The binder covered a surface built mainly from β-strands on its target, a DUF6334 family protein from Alphaproteobacteria. This surface offered backbone groups for strand pairing, aromatic and aliphatic side chains for packing, and several charged loop residues.

Target sequence: MSGLQFDWEAVAHKAVLQVMGRNERRMSDGSLSWDALALTVGDNAVVLTVTADTDEIVVCHEPVPRCEDWLVVPALADAVGKRLGWCWVATNYLGYRDSFTLALGDVAPDALEPRLTFLAEGCSLSCFNLTPRNA

Starting sequence of the 87-residue minibinder: MKKAEVIFLDGDMTLEELAEKVKKELKEAKDPARVMVYLFEEDDDTDLVARLAELLGLEDVHISVFKPAPDPKDKKKYKGFINKLID

The predicted pose of the binder on its target:
């Protein structure tokens, strides 16, 4: 099962116009977490949320959030202007889909390397930039 | 923003082969606490993931089965891409 609640073709290859988040928190290690994130694409968004019981990531396609609870996420500004590429889900040892990984392209849409992983943990989301192994 | 080193492995390897390869990569990692191990496996073989996590210490390494969210239209092109990631 893919873990997506929509057909990815609806957003594939389109530019991310903004990244918005809900309830941004600074963790004790200085990193950031959110209750939800939205990657806006045209009038809609790829919306990431977390299930309360199993810490599974849910990926939906919804209208751009317009509530005052959603704020621009400056920490993910590098994603703005990039095109959505391949995406992956990862399943942990308990069988829960706890992460969503995304490729982002600059100019050429054939950039298929995983760049960001969003991880569901503690009923919230965190985000990791993936480092190439040959560094 | 956090950084993670990612290791892509072929899930068709034996548990012993996987464990040895992950141990080698962890020794070479700049920050072993920030390593994610993603196994390319056609089945959701969570037993293999659990056993590998036990050998390596769960709290030090994130290990998961890694699958494309949408099914690839061109499976041959996708397999070629996966092989490049595994190296």
């Amino acid at each position: 099962m893919s873990g997506l609640q929509f057909d990815w073709e609806a957003v594939a290859h389109k530019a991310v116009l903004q990244v918005m988040g809900r309830n941004e928190r600074r963790m004790s290690d200085g990193s950031l977490s959110w209750d939800a994130l939205a990657l806006t694409v045209g009038d809609n968004a790829v919306v990431l949320t977390v299930t309360a019981d199993t810490d599974e990531i849910v990926v939906c396609h919804e209208p751009v959030p317009r509530c005052e609870d959603w704020l621009v996420v400056p920490a993910l500004a590098d994603a703005v202007g990039k095109r959505l590429g391949w995406c992956w889900v990862a399943t942990n040892y308990l069988g829960y889909r706890d992460s969503f990984t995304l490729a982002l392209g600059d100019v050429a849409p054939d950039a298929l390397e995983p760049r960001l992983t969003f991880l569901a943990e503690g009923c919230s989301l965190s985000c990791f930039n993936l480092t190439p192994r040959n560094a | 923003m956090k950084k993670a080193e990612v290791i892509f492995l072929d899930g068709d390897m034996t548990l012993e082969e996987l464990a040895e390869k992950v141990k080698k990569e962890l020794k070479e990692a700049k920050d072993p606490a920030r390593v994610m191990v993603y196994l390319f496996e056609e089945d959701d073989d969570t037993d293999l993931v659990a056993r590998l996590a036990e050998l390596l210490g769960l709290e030090d390494v994130h290990i998961s089965v890694f699958k494309p969210a949408p099914d690839p239209k061109d499976k041959k092109k996708y397999k070629g891409f996966i092989n490049k990631l595994i190296d």

Every structure and outcome here reflects a computed view of the interface, not a laboratory measurement. Each trial made substitutions in the incumbent, the best binder so far.

## Trial 1: Positions 2, 34 and 36

Lys2Gln, Arg34Leu and Met36Trp were predicted to be highly detrimental to binding relative to the starting design. Binder Lys2 had formed a salt bridge with target Asp29, and binder Met36 had rested against target Thr117 and Phe128. The variant could not be placed reliably, so contacts could not explain the loss.

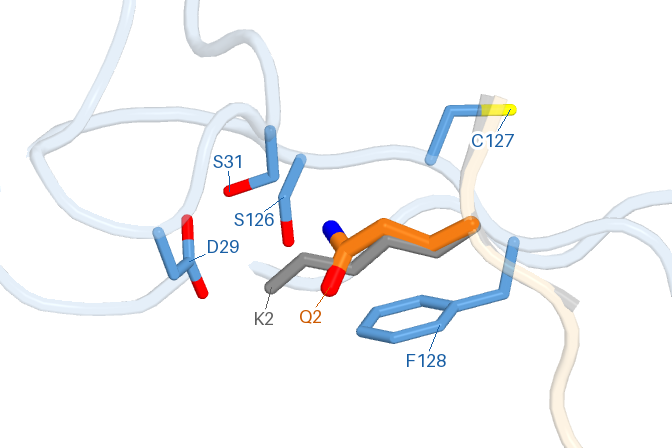
Lys2Gln near target Asp29, Ser31 and Phe128, with the old side chain gray, the new one orange and target residues blue. Each close-up shows one of several predicted models, with close polar atoms joined by dashes; the description keeps to bonds found in a majority of the models.

## Trial 2: Positions 3, 49 and 67

The Lys3Asp, Val49Ala and Lys67Arg variant gave a predicted affinity gain and became the incumbent. Binder Asp3 acquired a hydrogen bond to target Asn129, the smaller Ala49 only grazed target Tyr93, and Arg67 kept the backbone pairing with target Val89. Elsewhere, binder Asp44 gained a salt bridge to target Arg97, and binder Ile63 a backbone hydrogen bond to target Tyr93. These polar links plausibly helped, although no substitution was isolated.

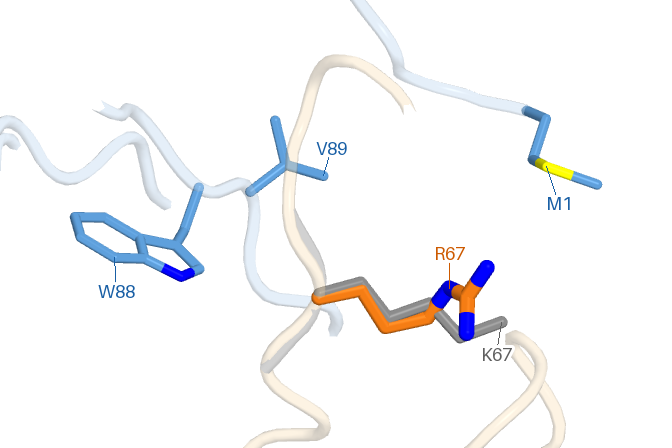
Lys67Arg beside target Trp88 and Val89.

## Trial 3: Positions 3 and 6

With Asp3Lys and Val6Trp introduced, predicted affinity fell sharply. The reversion removed the hydrogen bond to target Asn129. Tryptophan reached beyond valine's partner, target Leu130, to neighbours including Glu113 and Pro114, but binder Phe8 lost its contact with that proline. The bulky ring may have displaced useful packing.

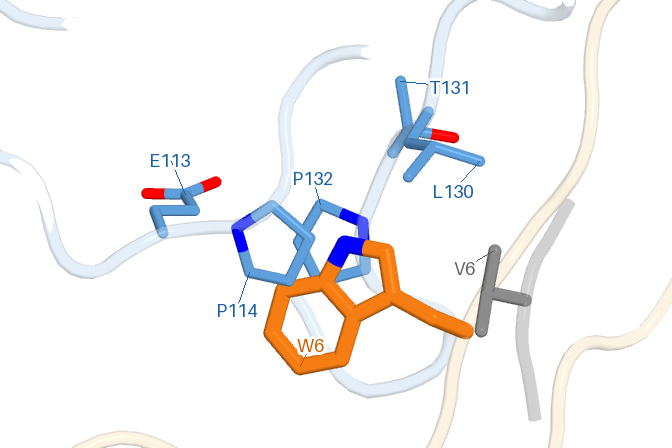
Val6Trp among target Glu113, Pro114 and Leu130.

## Trial 4: Positions 2, 71 and 84

With Lys2Pro, Asp71Pro and Lys84Arg, computed affinity stayed about where it was, and the incumbent was retained. Binder Pro2 gave up a salt bridge to target Glu121 and a backbone bond to target Cys127, while binder Met1 gained a hydrogen bond to target Asn129, perhaps in compensation. The other two substituted positions made little or no contact.

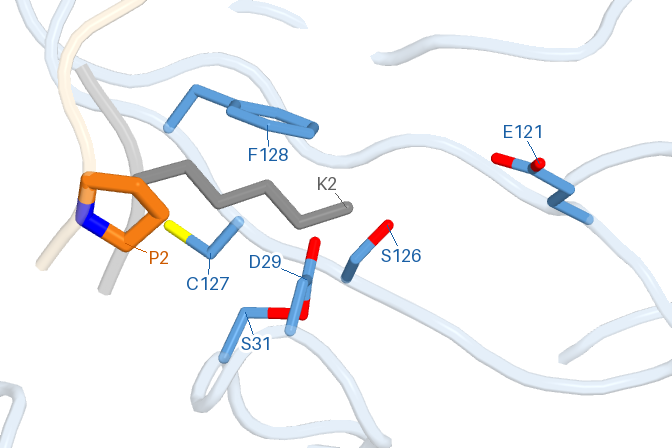
Lys2Pro near target Glu121, Cys127 and Phe128.

## Trial 5: Positions 1 and 66

Modelled binding by the Met1Ser and Phe66Trp variant trailed that of the incumbent. Methionine had lain against target Leu76, Leu116 and Cys127, a nonpolar patch that the short, polar serine scarcely reached. Tryptophan stayed on target Trp88 and hydrogen-bonded to target Thr101, but binder Phe8 and Leu85 left target Pro114. Reduced hydrophobic packing was a likely cause.

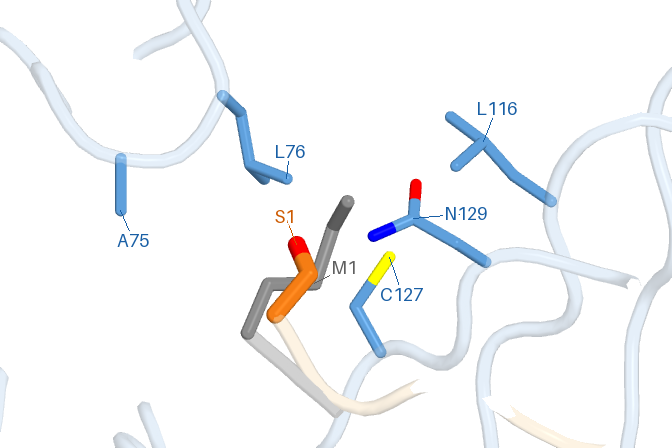
Met1Ser near target Leu76, Leu116 and Cys127.

## Trial 6: Positions 38, 64 and 78

Tyr38Phe, Ser64Thr and Tyr78Pro were expected to harm binding severely. Binder Tyr38 and Tyr78 had hydrogen-bonded to target Thr117 and Trp88, respectively, and neither replacement side chain could do so. Proline also lost most of the contact with target Trp86 and may have distorted the binder's third helix. Although threonine packed against target Ala90, the binder shifted.

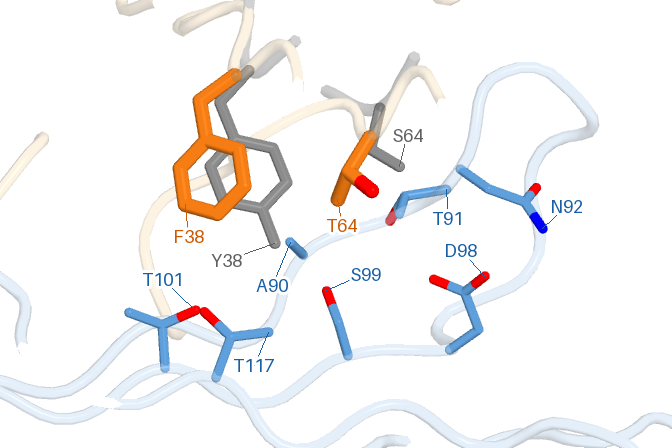
Tyr38Phe and Ser64Thr near target Ala90, Thr101 and Thr117.

## Trial 7: Positions 36, 58 and 66

The Met36Arg, Leu58Thr and Phe66Leu variant showed approximate parity in predicted affinity and was not adopted. Arginine kept contact with target Phe128 but not Thr117, and threonine relinquished target Tyr93. Leucine preserved packing against target Trp88 and Thr101 and added Ala90, suggesting that an aliphatic side chain could serve at binder position 66.

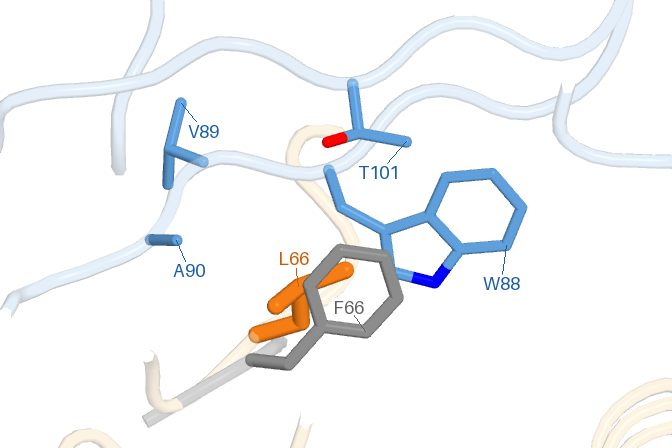
Phe66Leu beside target Trp88, Ala90 and Thr101.

## Trial 8: Positions 38, 66 and 78

Once Tyr38Phe, Phe66Asp and Tyr78Gln were introduced, modelled affinity dropped steeply. The two tyrosine hydrogen bonds again disappeared, and aspartate made only glancing contact with target Trp88. A carboxylate is costly to desolvate against an aromatic surface, which may have compounded the loss.

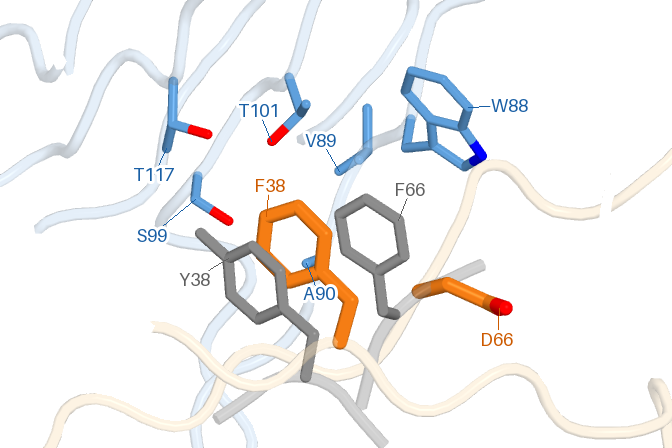
Phe66Asp and Tyr38Phe near target Trp88, Thr101 and Thr117.

## Trial 9: Positions 2, 36 and 43

With Lys2Pro, Met36Phe and Asp43Thr, predicted affinity rose, and all three were carried forward. Phenylalanine kept methionine's contacts with target Thr117 and Phe128 and extended to Leu119. Binder Pro2 behaved as in trial 4, and position 43 made no lasting contact before or after. Broader hydrophobic coverage was thus a plausible, though unisolated, explanation.

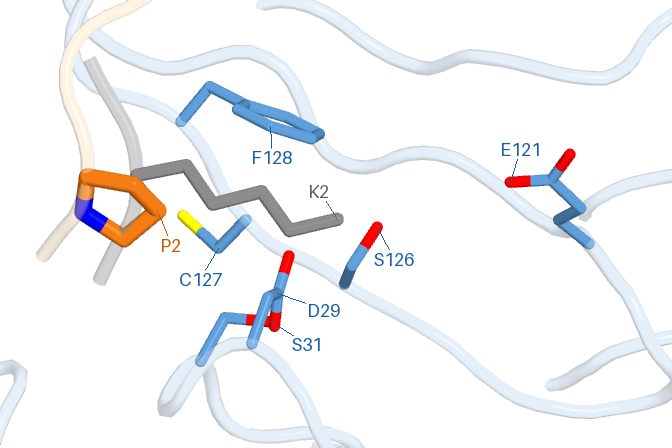
Lys2Pro near target Ser31, Glu121 and Phe128.

## Trial 10: Positions 46, 67 and 70

Predicted binding by the Thr46Leu, Arg67Ala and Pro70Leu variant lagged far behind that of the new incumbent. Binder Leu46 held target Thr91 but lost Tyr93, and binder Leu70 exchanged target Cys87 for Trp86. Alanine preserved the backbone pairing, yet the salt bridge from binder Asp44 to target Arg97 vanished. Removing proline may also have loosened its loop.

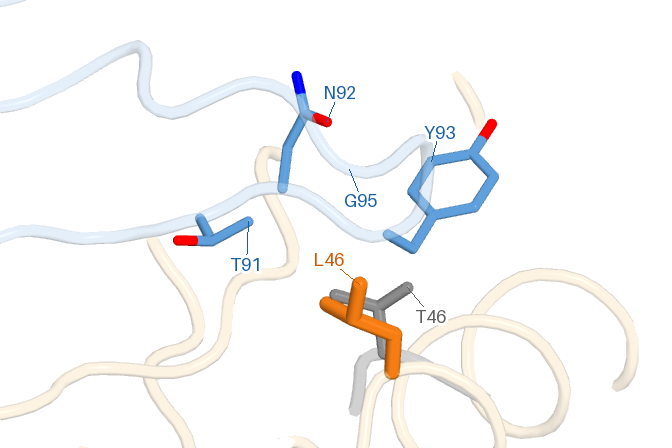
Thr46Leu beside target Thr91 and Tyr93.

## Trial 11: Positions 7, 36 and 53

Ile7Val, Phe36Trp and Ala53Leu were predicted to be roughly neutral, leaving the incumbent in place. Each kept its target partners: Arg133 for valine; Thr117, Leu119 and Phe128 for tryptophan; and Tyr93 for leucine. Tryptophan's fit here suggested that its size alone did not explain trial 1.

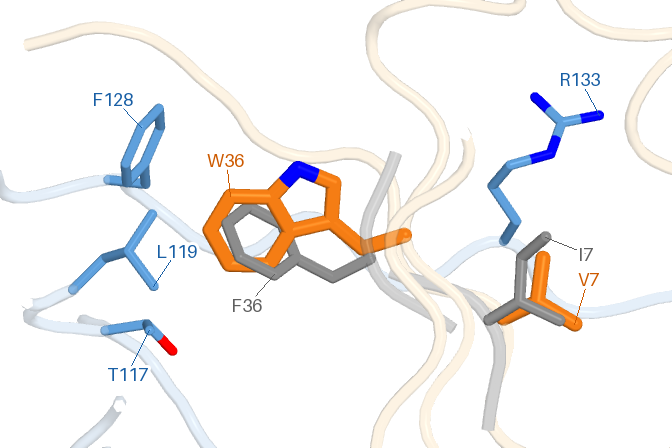
Phe36Trp and Ile7Val with target Thr117, Leu119, Phe128 and Arg133.

## Trial 12: Positions 7, 8 and 67

The Ile7Gly, Phe8Leu and Arg67Lys variant incurred a large predicted affinity loss. Binder Ile7 and Phe8 had contacted target Arg133 and Pro114, respectively, but no dependable arrangement emerged for the variant. Flexible glycine may have destabilized the binder's first strand, an inference without new contacts to support it.

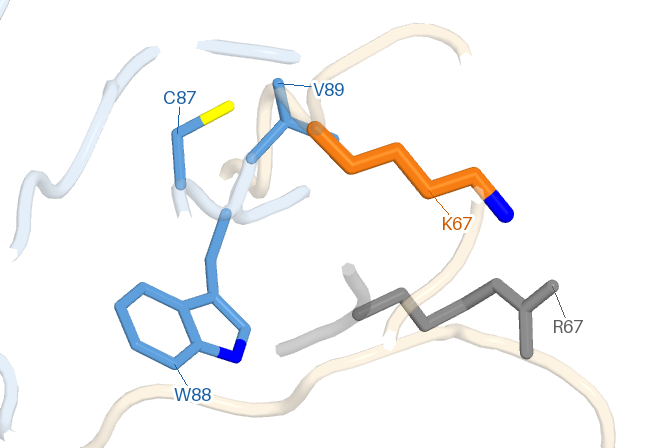
Arg67Lys near target Trp88 and Val89, with the variant overlaid on the earlier design's pose.

## Trial 13: Positions 4 and 67

With Ala4Gly and Arg67Val in place, computed affinity fell greatly. Both positions kept their backbone hydrogen bonds, but glycine lacked the methyl group that had met target Phe128, and binder Phe36 lost target Leu119. Strand pairing apparently did not suffice, although either substitution could have been responsible.

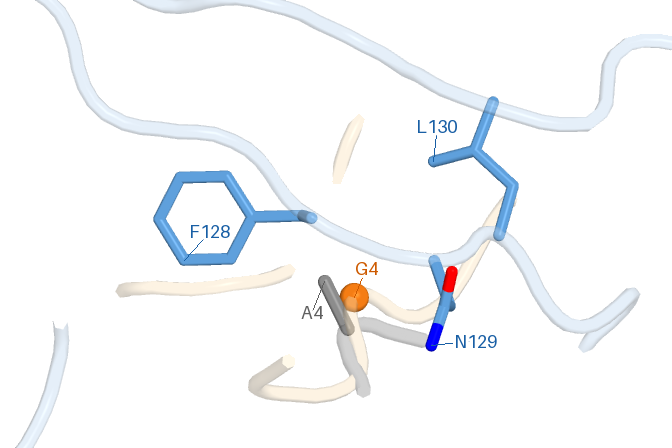
Ala4Gly beside target Phe128, Asn129 and Leu130.

## Trial 14: Positions 3, 66 and 68

With Asp3Leu, Phe66Trp and Pro68Val, expected affinity declined sharply. The binder adopted a different pose, in which leucine made no stable contact, tryptophan kept target Trp88 but lost Thr101, and valine only brushed target Trp88, where proline had packed. As in trial 5, tryptophan may have been too large for binder position 66, though it was never tested alone.

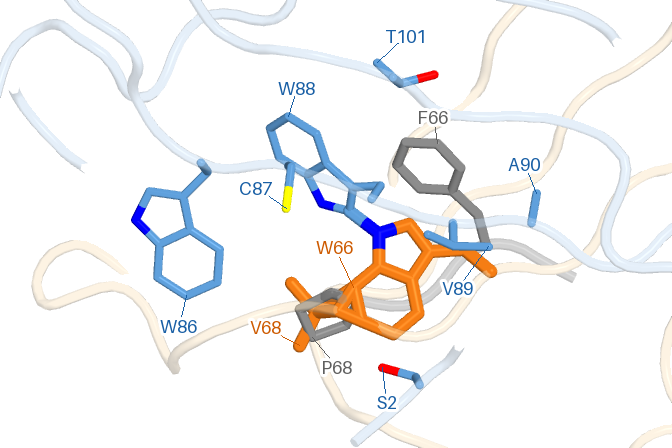
Phe66Trp and Pro68Val near target Cys87, Trp88 and Thr101.

## Trial 15: Positions 8 and 61

Modelled binding by the Phe8Tyr and Val61Leu variant surpassed that of the incumbent, which it replaced. The aromatic ring changed partners from target Pro114 to Arg133. That arginine also gained packing and a hydrogen bond from binder Leu85, while losing its salt bridge with binder Glu5. Binder position 61 made no persistent target contact in either form. The gain may have come from rearrangement around the arginine or from packing within the binder.

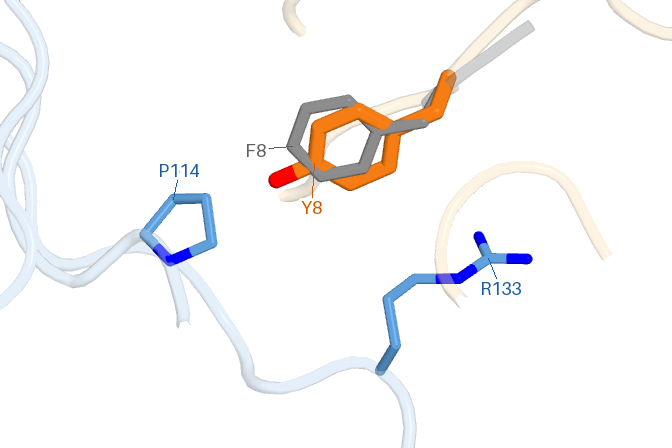
Phe8Tyr with target Pro114 and Arg133.

## Trial 16: Positions 3, 4 and 87

Asp3Thr, Ala4Val and Asp87Tyr were predicted to be strongly detrimental. The binder shifted, leaving threonine and valine without stable contacts and placing tyrosine against target Gly30 and Ser31. Binder Ala4 had packed against target Phe128 and paired with target Asn129 and Thr131, so branched valine may have been too bulky for that close approach.

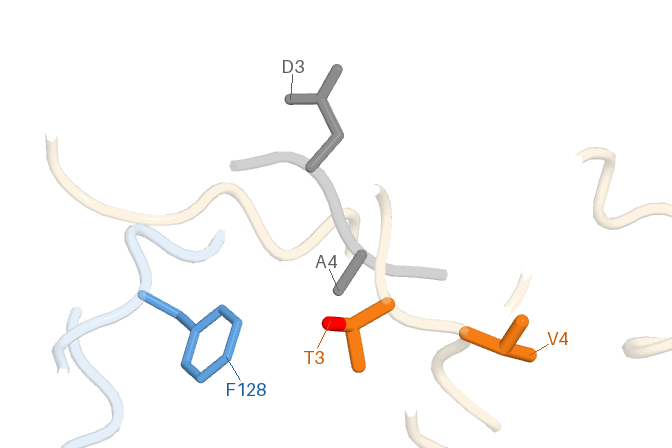
Ala4Val and Asp3Thr near target Phe128, with the old binder overlaid on the new pose.

## The resulting interface

The best design came from trial 15 and carried Lys2Pro, Lys3Asp, Phe8Tyr, Met36Phe, Asp43Thr, Val49Ala, Val61Leu and Lys67Arg. Its interface was confidently modelled, and its predicted binding far exceeded that of the starting design.

Final sequence: MPDAEVIYLDGDMTLEELAEKVKKELKEAKDPARVFVYLFEETDDTDLAARLAELLGLEDLHISVFRPAPDPKDKKKYKGFINKLID

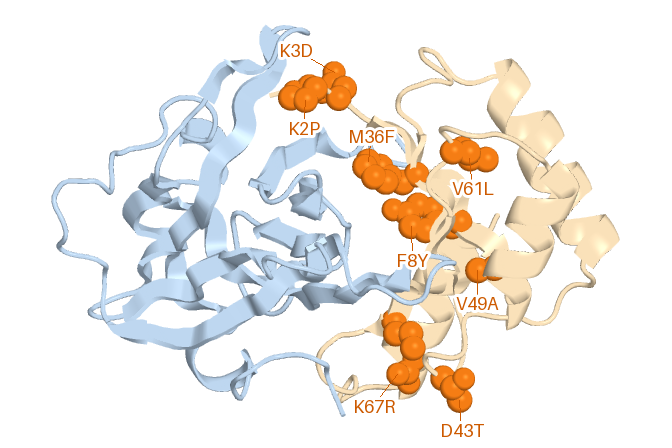
The final complex, with the target pale blue, the binder pale orange and side chains that differ from the start as orange spheres.

The predictions favored a binder that paired its backbone with two target segments: binder positions 2 and 4 with target Asn129 and Thr131, and positions 63, 65, 67 and 69 with the target stretch from Tyr93 to Cys87. Around this framework they favored, in the binder, methionine at 1, alanine at 4, tyrosine at 8, an aromatic ring at 36, phenylalanine or leucine at 66, and hydrogen-bonding tyrosines at 38 and 78. The best design also retained Arg67, Pro68, Pro70 and the salt bridge from Asp44 to target Arg97.

Disfavored variants put glycine in the binder's first strand, enlarged position 4, placed aspartate or tryptophan at 66, or removed Tyr38 and Tyr78 or the proline at 68 or 70. Because substitutions always came in groups, these preferences remained inferences about individual positions.